# Fitting an antibody to a bacterial iron-sulfur cluster assembly accessory protein

A surface that mixes charged and oily side chains poses an awkward chemical problem. A binder gains by covering the hydrocarbon, but each polar group it pulls away from water needs a new partner. This site on a bacterial iron-sulfur cluster assembly accessory protein is such a surface, with arginines and lysines among leucines, isoleucines and valines.

Here an antibody Fv is altered candidate by candidate, each built on the best design so far, the current lead, and compared with it. All structures and binding effects are computed, and none is measured.

Target sequence: MNITLTDDAATRLRTLLENEGEDACIRIRETKIGAACKARIVLVLSIDEREDEDVEEEAGALPFVINSDLVDQYGEAFSVSLDGMKVPVVVAEG

Starting antibody: VH: EVQLVESGGGLVQPGGSLRLSCAASGFTFSDYEMHWVRQAPGKGLEWVASIEPSDGDTYYADSVKGRFTISADTSKNTAYLQMNSLRAEDTAVYYCARSNEEQPSGFYYWGQGTLVTVSS VL: DIQMTQSPSSLSASVGDRVTITCRASQSIDGILAWYQQKPGKAPKLLIYSYYFLISGVPSRFSGSRSGTDFTLTISSLQPEDFATYYCQQYSIYPYTFGQGTKVEIK

Modelled complex:
């Protein structure tokens, strides 16, 4: 897994993790949003603990995890940055 | 600078109609989801309606389905809420809000609100 | 439809107190939850999105957490400007729904 992480996103995420236990990681995962019959699948960041089937990568001294099935689905390359509202976002490059 | 300005609120009798406007500036209107949220006096927030820019689809709370219609005019950068068959329980401050369609982030920008009073 | 049950409805606290507000979803919303602060006569202000991530400019004393369908907003050391009403909102599946609100008052 390869995480391209911008410096400003790293700073924001590091600050967020300071309030968590030492086992906390940043998870890349899927979620569904919208109407049940037209839901979009999007990638989001969440805070989670490492699980057995995770692939782990350190970027900007931050622990990132993703389920190995999603790496098979989206590839190994992801970009993490801030959007125009300074919100951390993730995109598969893959 | 992103701004949302609601207008069109006022006093209306039960069974009447009113159209609210949400004038937007500082962004390309068609790229974002637009929402109406209302708050009855002394009460909490209630989602009312949304319009998605990608296909123009609209969604409504059960309490307003069949009576309210959300729409957008991209040439005027304005969203609308047409309210028909108004009831006393529709009395509220109505806010318009914007969210990001591509990355779910909640309702980041809000207008100042416009008051609708439904009373005899 | 997804109900958001927020507790408490109100609380009294002193400056410097640790305050927690809880919101429970009636079914999975996959962490797609926002927290808002609202002061009288003002529009709501987004504090936290996706249950955890602070909006730029929101003080670091605010934090969000999740256990399953239970979500918590924490203010680690309450400040005078934090006396307000707080709302949770799911924005995963239409119809979007808010909790009923929690008023935080001076003790």
């Amino acid at each position: 897994m390869n995480i391209t992480l911008t410096d400003d996103a790293a700073t924001r995420l590091r600050t967020l993790l300071e309030n968590e236990g030492e086992d906390a990681c940043i998870r890349i995962r899927e979620t569904k949003i919208g109407a049940a019959c037209k839901a979009r699948i999007v990638l989001v960041l969440s805070i989670d603990e490492r699980e057995d089937e995770d692939v782990e990568e350190e970027a900007g001294a931050l622990p990132f995890v993703i389920n190995s099935d999603l790496v098979d689905q989206y590839g190994e390359a992801f970009s993490v940055s801030l959007d125009g509202m300074k919100v951390p976002v993730v995109v598969a490059e893959g | 600078e992103v701004q949302l300005v609601e207008s069109g609120g006022g006093l209306v009798q039960p069974g009447g109609s009113l159209r609210l406007s949400c004038a937007a500036s500082g962004f390309t209107f068609s790229d974002y989801e637009m929402h109406w949220v209302r708050q009855a006096p002394g009460k909490g927030l209630e989602w009312v309606a949304s319009i998605e820019p990608s296909d123009g689809d609209t969604y409504y709370a059960d309490s307003v389905k069949g009576r309210f219609t959300i729409s957008a005019d991209t040439s005027k950068n304005t969203a609308y809420l047409q309210m028909n068959s108004l009831r006393a329980e529709d009395t509220a401050v109505y806010y318009c809000a914007r969210s990001n369609e591509e990355q779910p982030s909640g309702f980041y920008y809000w207008g100042q609100g416009t008051l609708v009073t439904v009373s005899s | 439809d997804i109900q958001m049950t927020q507790s408490p409805s109100s609380l009294s606290a002193s400056v410097g107190d640790r305050v927690t507000i809880t919101c429970r979803a009636s079914q999975s919303i996959d962490g797609i939850l926002a927290w808002y602060q609202q002061k009288p006569g003002k529009a709501p202000k987004l504090l936290i999105y996706s249950y955890y991530f602070l909006i730029s400019g929101v003080p670091s004393r605010f934090s969000g957490s999740r256990s399953g369908t239970d979500f918590t907003l924490t203010i680690s050391s309450l400040q005078p400007e934090d006396f307000a009403t707080y709302y949770c909102q799911q924005y995963s599946i239409y119809p979007y729904t808010f909790g009923q609100g929690t008023k935080v008052e001076i003790k």

Antibody residues carry VH or VL for their chain, and residues without that label belong to the target. Numbering runs sequentially along each chain and follows no antibody scheme.

## The VL loops and neighboring framework

Engineered into the starting design, VL Ile93Ser is predicted to preserve binding. The isoleucine, in CDR-L3, only grazes target Gly34 and Ala36, and serine still grazes Gly34. There seems to be little packing to lose, and the starting design remains the lead.

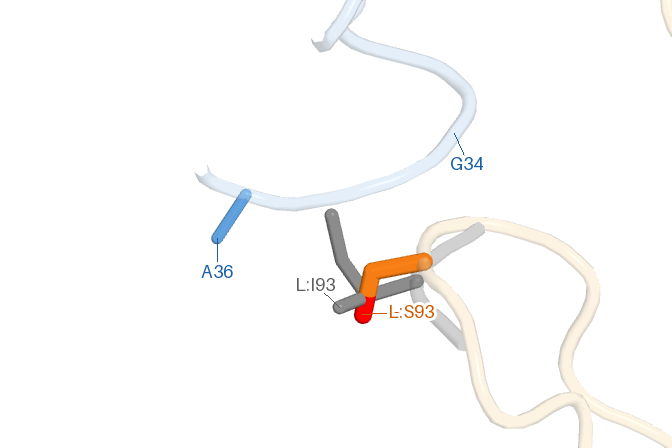
VL Ile93Ser near target Gly34 and Ala36, with the old side chain in gray, the new one in orange and target residues in blue. Only one of the repeated predictions is pictured each time, with dashes for its possible hydrogen bonds; only those that persist from model to model count as bonds in the text.

The prediction for VL Tyr51Ile is affinity-neutral, so it is not kept. This CDR-L2 tyrosine brushes target Ile47, while isoleucine finds no lasting contact. Next door, VL Tyr52 loses its hydrogen bonds to Glu20 and the Leu16 backbone, while VL Asp30 gains a backbone hydrogen bond to Thr31. Either these changes offset each other or the lost bonds are worth little.

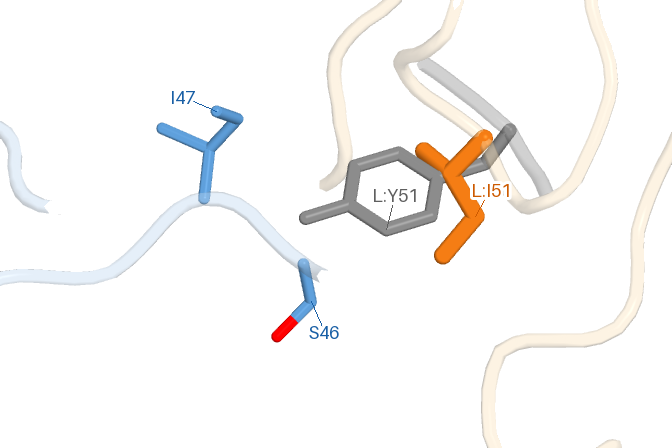
VL Tyr51Ile beside target Ser46 and Ile47.

If VL Tyr49Phe were made, binding would probably be untouched. This framework ring rests against target Val87, and without its hydroxyl it also meets Pro88, although VL Tyr52 loses its bond to the Leu16 backbone. The hydroxyl looks dispensable, and the lead stays as it is.

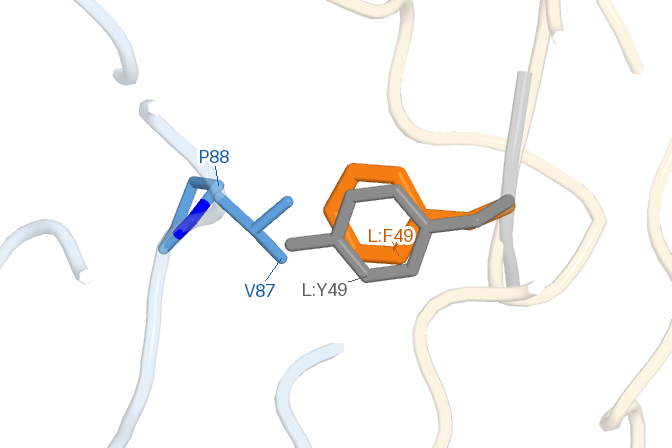
VL Tyr49Phe with target Val87 and Pro88.

With VL Tyr49Leu, the modelled complex seems just as tightly bound. Leucine still covers Val87, suggesting that a nonpolar side chain can do this job without a ring. Meanwhile VL Tyr52 trades its hydrogen bonds with Leu16 and Glu20 for bonds to the Leu45 and Ser46 backbone. This replacement is also set aside.

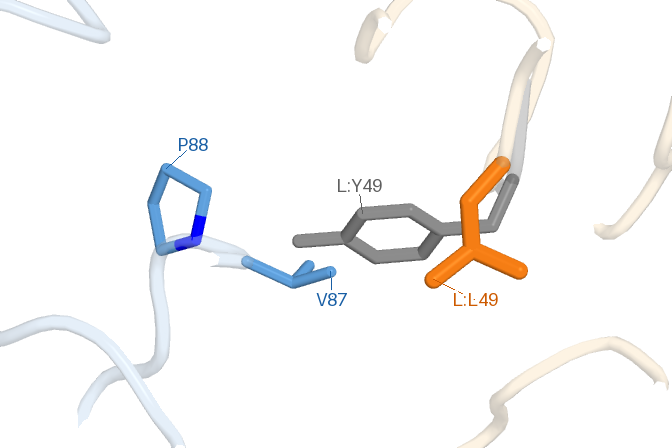
VL Tyr49Leu with target Val87 and Pro88.

The predicted affinity of the VL Tyr52Leu + VL Phe53Lys candidate sinks below that of the current lead. In the lead, the tyrosine hydrogen-bonds to Leu16 and Glu20 and leans on Ile47, while the phenylalanine lies against Leu16, Leu45 and Ser46. The candidate cannot be placed reliably on the target, so its contacts are unknown. Putting a charge among leucines is a plausible cost, but the two replacements cannot be judged separately, and both are dropped.

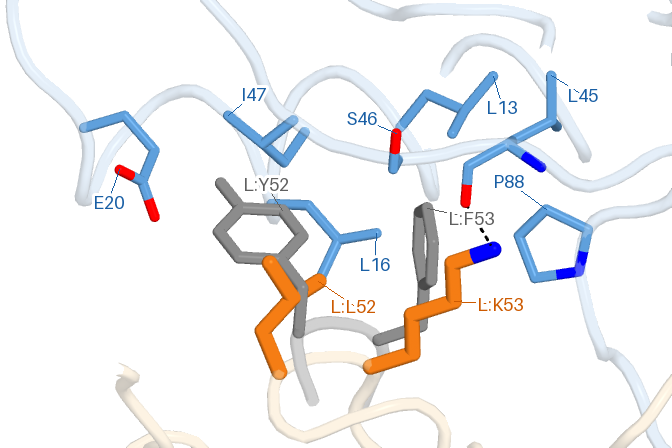
VL Tyr52Leu + VL Phe53Lys, with target residues including Leu16, Glu20, Leu45 and Ile47.

## CDR-H3 and the VL loops across strand, helix and loop

Introducing VH Pro104Met into the current lead loosens predicted binding. The CDR-H3 proline nestles against target Ile33, Val42 and Val44, whereas the methionine candidate yields no trustworthy bound structure. Both residues are nonpolar, so proline's compact shape or its restraint on the loop may be what matters. Proline stays.

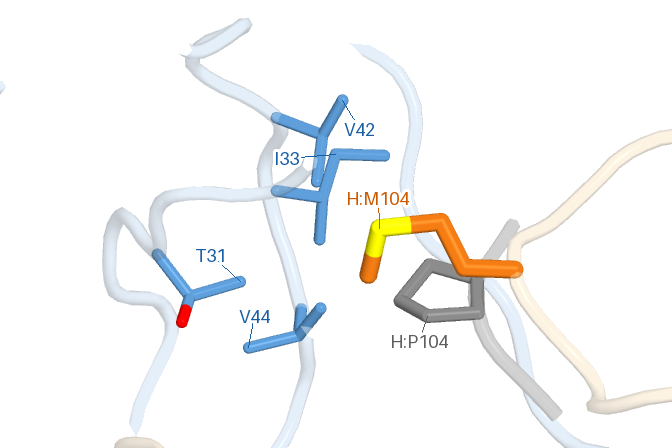
VH Pro104Met near target Thr31, Ile33, Val42 and Val44.

VL Leu54Pro is computed to be affinity-enhancing. This CDR-L2 position keeps its backbone hydrogen bond to Arg12, and proline adds packing against Leu16 on the same helical stretch of the target. Its ring also limits backbone motion, which may reduce the cost of ordering the loop. The candidate becomes the current lead.

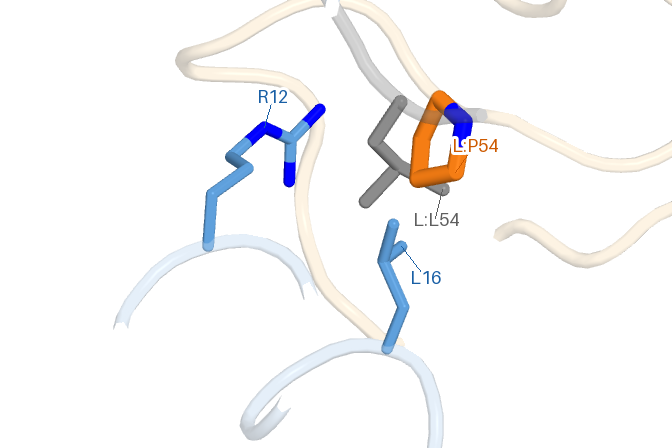
VL Leu54Pro beside target Arg12 and Leu16.

Making VL Tyr94Thr would be expected to leave binding unchanged. The CDR-L3 tyrosine packs against target Gly34 and shares a main-chain hydrogen bond with it. Threonine gives up the packing but retains the bond, so the ring appears to add little. The lead keeps its tyrosine.

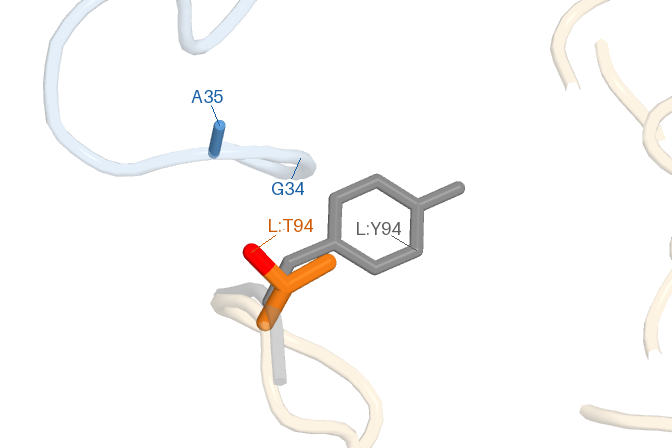
VL Tyr94Thr beside target Gly34 and Ala35.

With VL Tyr52Gln, the complex seems more tightly bound in the model. Tyrosine reaches toward Glu20 and the Leu16 backbone, while glutamine hydrogen-bonds to the backbone of Ile47 and still packs against that residue. A flexible amide, able to both donate and accept hydrogen bonds, may suit this strand better than a bulky phenol does. Glutamine joins VL Pro54 in the lead.

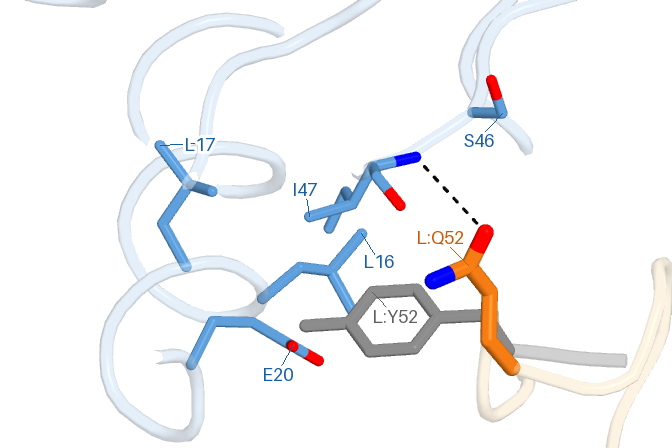
VL Tyr52Gln with target Leu16, Glu20, Ser46 and Ile47.

The VH Glu101Leu candidate's predicted affinity rises above the current lead's. Removing an acid near target Arg40 might look costly, but the glutamate's modelled contact with it is a backbone hydrogen bond, with no salt bridge. Leucine keeps that bond and adds packing on the arginine, whose long side chain offers hydrocarbon as well as charge. Elsewhere in CDR-H3, VH Gln103 gains a hydrogen bond to the Val90 backbone and VH Asn100 loses one to Asp83. The leucine is carried forward.

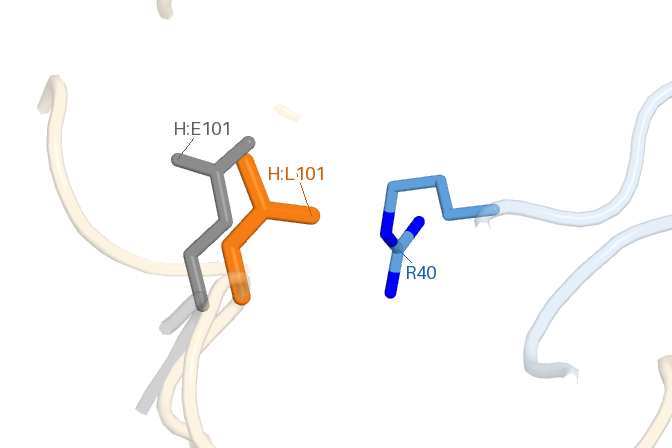
VH Glu101Leu next to target Arg40.

## CDR-L2 and CDR-L1 along the target's strands

Engineered into the current lead, the reversion VL Gln52Tyr is predicted to loosen binding. Tyrosine recovers its hydrogen bonds to Leu16 and Glu20 but forfeits the one to the Ile47 backbone. In addition, VH Ser105 comes away from Val87, and VL Arg66 sits near the like-charged Arg29. A longer list of contacts at one position need not mean a better fit, and glutamine stays.

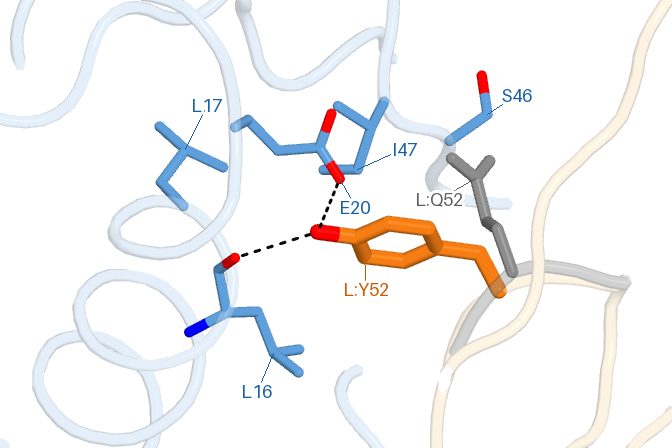
VL Gln52Tyr with target Leu16, Glu20, Ser46 and Ile47.

The prediction for VL Phe53Gly is strongly affinity-reducing. The phenyl ring spans Leu16 on the helix and Leu45, Ser46 and Ile47 on the strand, whereas glycine scarcely reaches Arg12 and Leu16. The surrounding interface shifts too: VL Tyr49 and VL Ser56 find new contacts around Asp83 and Met85, but VL Gln52 loses its Ile47 bond and CDR-H3 loses packing on Met85 and Val87. The ring probably serves as a hydrophobic anchor, and it is retained.

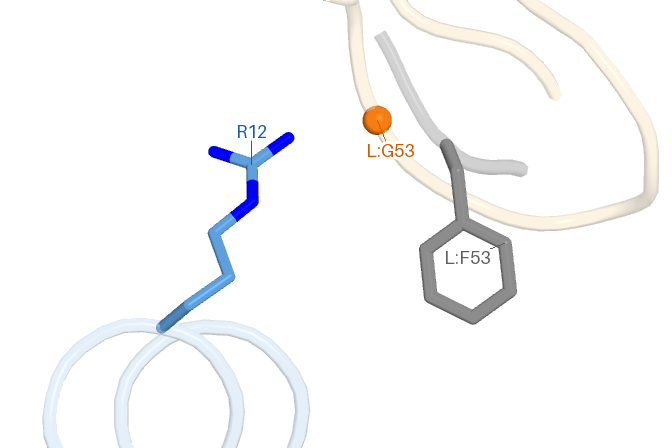
VL Phe53Gly near target Arg12, with the old binder laid onto the new pose.

If VL Asp30Tyr were made, binding would be expected to suffer badly. This CDR-L1 aspartate forms a salt bridge with Arg29 and a hydrogen bond to Thr31. Tyrosine loses both, keeping only the backbone bond to Arg29, and VL Arg66 again lies close to that arginine. The acid probably both holds Arg29 and buffers the nearby positive charge. Hydrogen bonds gained elsewhere do not make up the difference, so aspartate stays.

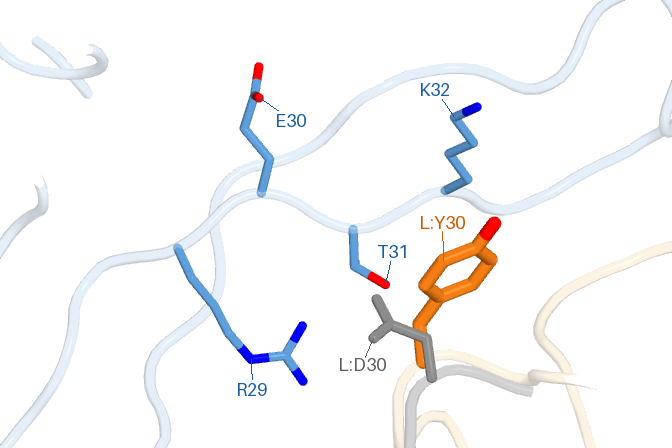
VL Asp30Tyr beside target Arg29, Glu30, Thr31 and Lys32.

With VL Ile32Met, the computed complex seems as tightly bound as before. Isoleucine sits against Thr31, and the longer methionine reaches Ile33 as well. The cost of ordering a more flexible side chain may cancel the extra contact, and the lead is unchanged.

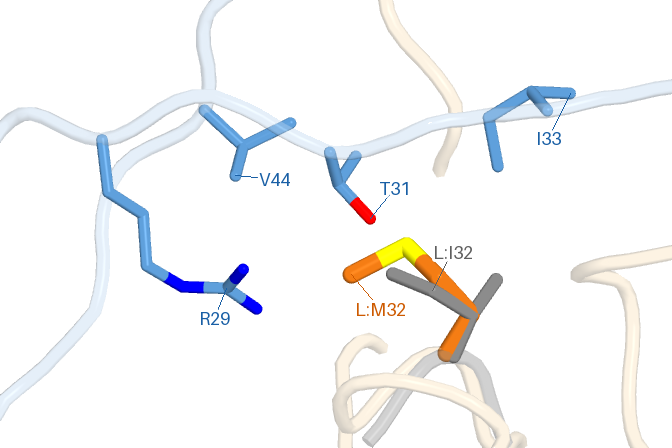
VL Ile32Met near target Arg29, Thr31, Ile33 and Val44.

## Around target Arg40, Ile47, Val87 and Met85

The affinity of the VH Leu101Tyr + VL Ile93Ser candidate is predicted to climb above the current lead's. Tyrosine keeps the backbone bond and packing with Arg40, while serine gives up isoleucine's packing on Ala36 and only skims Gly34. VL Tyr94 gains contact with Ala35, though VH Gln103 loses its Val90 bond and VH Pro104 its contact with Val44.

An aromatic face can pair well with arginine's flat, charged end, and the serine alone is neutral in the starting design. That hints at the tyrosine, but neither replacement is tested alone in this lead, so the gain belongs to the pair. Both are carried forward.

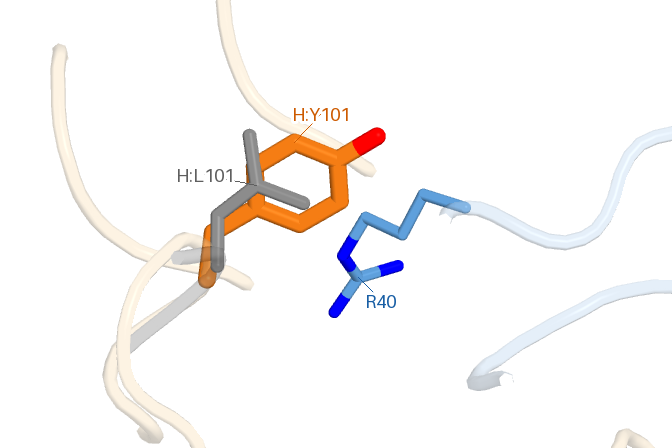
VH Leu101Tyr next to target Arg40.

Built into this new lead, VL Gln52Tyr again weakens predicted binding and is discarded. The same exchange occurs, with the Ile47 backbone bond traded for bonds to Leu16 and Glu20. Seeing this preference in several backgrounds supports the idea that glutamine's fit to the strand is worth more.

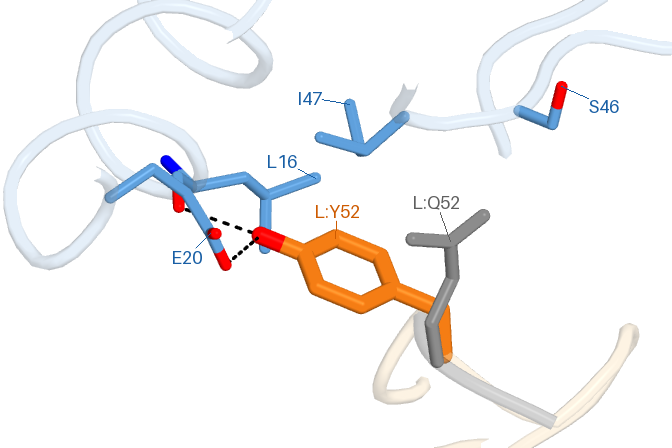
VL Gln52Tyr among target Leu16, Glu20, Ser46 and Ile47.

VL Tyr49Phe, tried in the current lead, is computed to be affinity-neutral. Either ring covers Val87, so the hydroxyl once more appears unimportant, and the tyrosine remains.

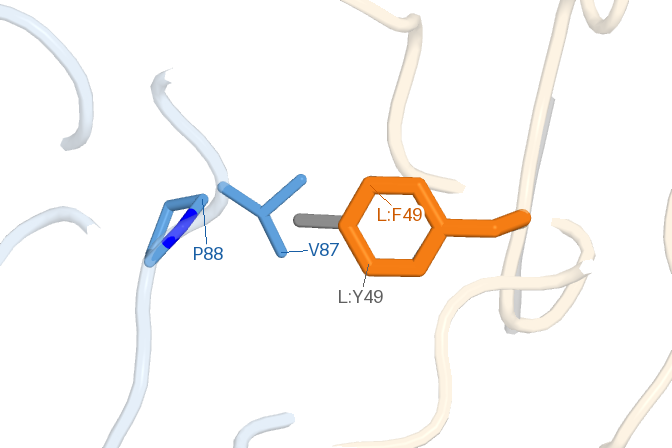
VL Tyr49Phe beside target Val87 and Pro88.

If VH Tyr109Phe were made, predicted binding would stay about level. Both versions of this CDR-H3 residue lie against Met85, a contact that presumably relies on the ring they share. The replacement is not adopted.

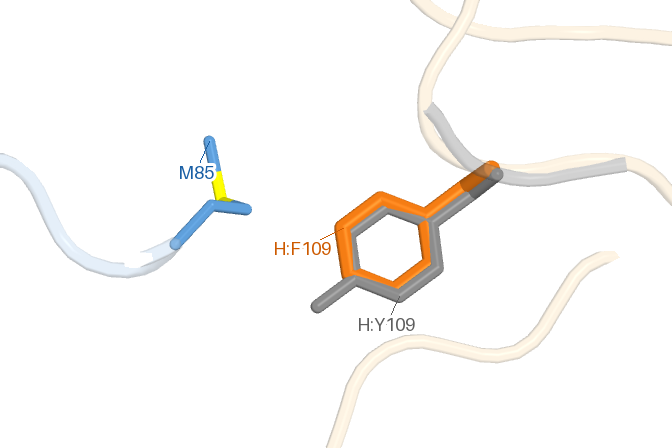
VH Tyr109Phe beside target Met85.

## The whole interface

The best design carries VH Glu101Tyr + VL Tyr52Gln + VL Leu54Pro + VL Ile93Ser. It is predicted to bind far better than the starting antibody, with moderate confidence in the modelled interface.

Final antibody: VH: EVQLVESGGGLVQPGGSLRLSCAASGFTFSDYEMHWVRQAPGKGLEWVASIEPSDGDTYYADSVKGRFTISADTSKNTAYLQMNSLRAEDTAVYYCARSNYEQPSGFYYWGQGTLVTVSS VL: DIQMTQSPSSLSASVGDRVTITCRASQSIDGILAWYQQKPGKAPKLLIYSYQFPISGVPSRFSGSRSGTDFTLTISSLQPEDFATYYCQQYSSYPYTFGQGTKVEIK

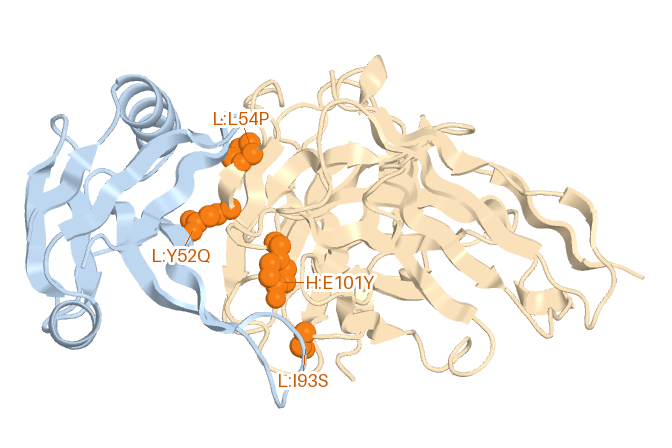
The final complex, with the target in pale blue, the antibody in pale orange and side chains that differ from the start as orange spheres.

The predictions favor a binder that covers the patch around target Leu16 and Leu45 with a large nonpolar side chain, here VL Phe53, and meets Arg29 with an acid, VL Asp30. Beside that ring, they favor glutamine at VL 52 to bond with the Ile47 backbone and proline at VL 54 to rest on Leu16. In CDR-H3, they prefer compact VH Pro104 against Ile33 and Val42, and a side chain at VH 101 that packs along Arg40. Leucine improves on glutamate there, and tyrosine does better still when paired with VL Ser93, while VH Glu52 supplies the salt bridge to Arg40 in the final model.

There is more latitude at VL 32, 49, 51 and 94 and at VH 109, where the replacements tried leave predicted binding about the same. The changes to avoid, by these predictions, are stripping the ring from VL 53, exchanging the acid at VL 30 for an aromatic, restoring tyrosine at VL 52, and putting a long, flexible side chain in place of VH Pro104.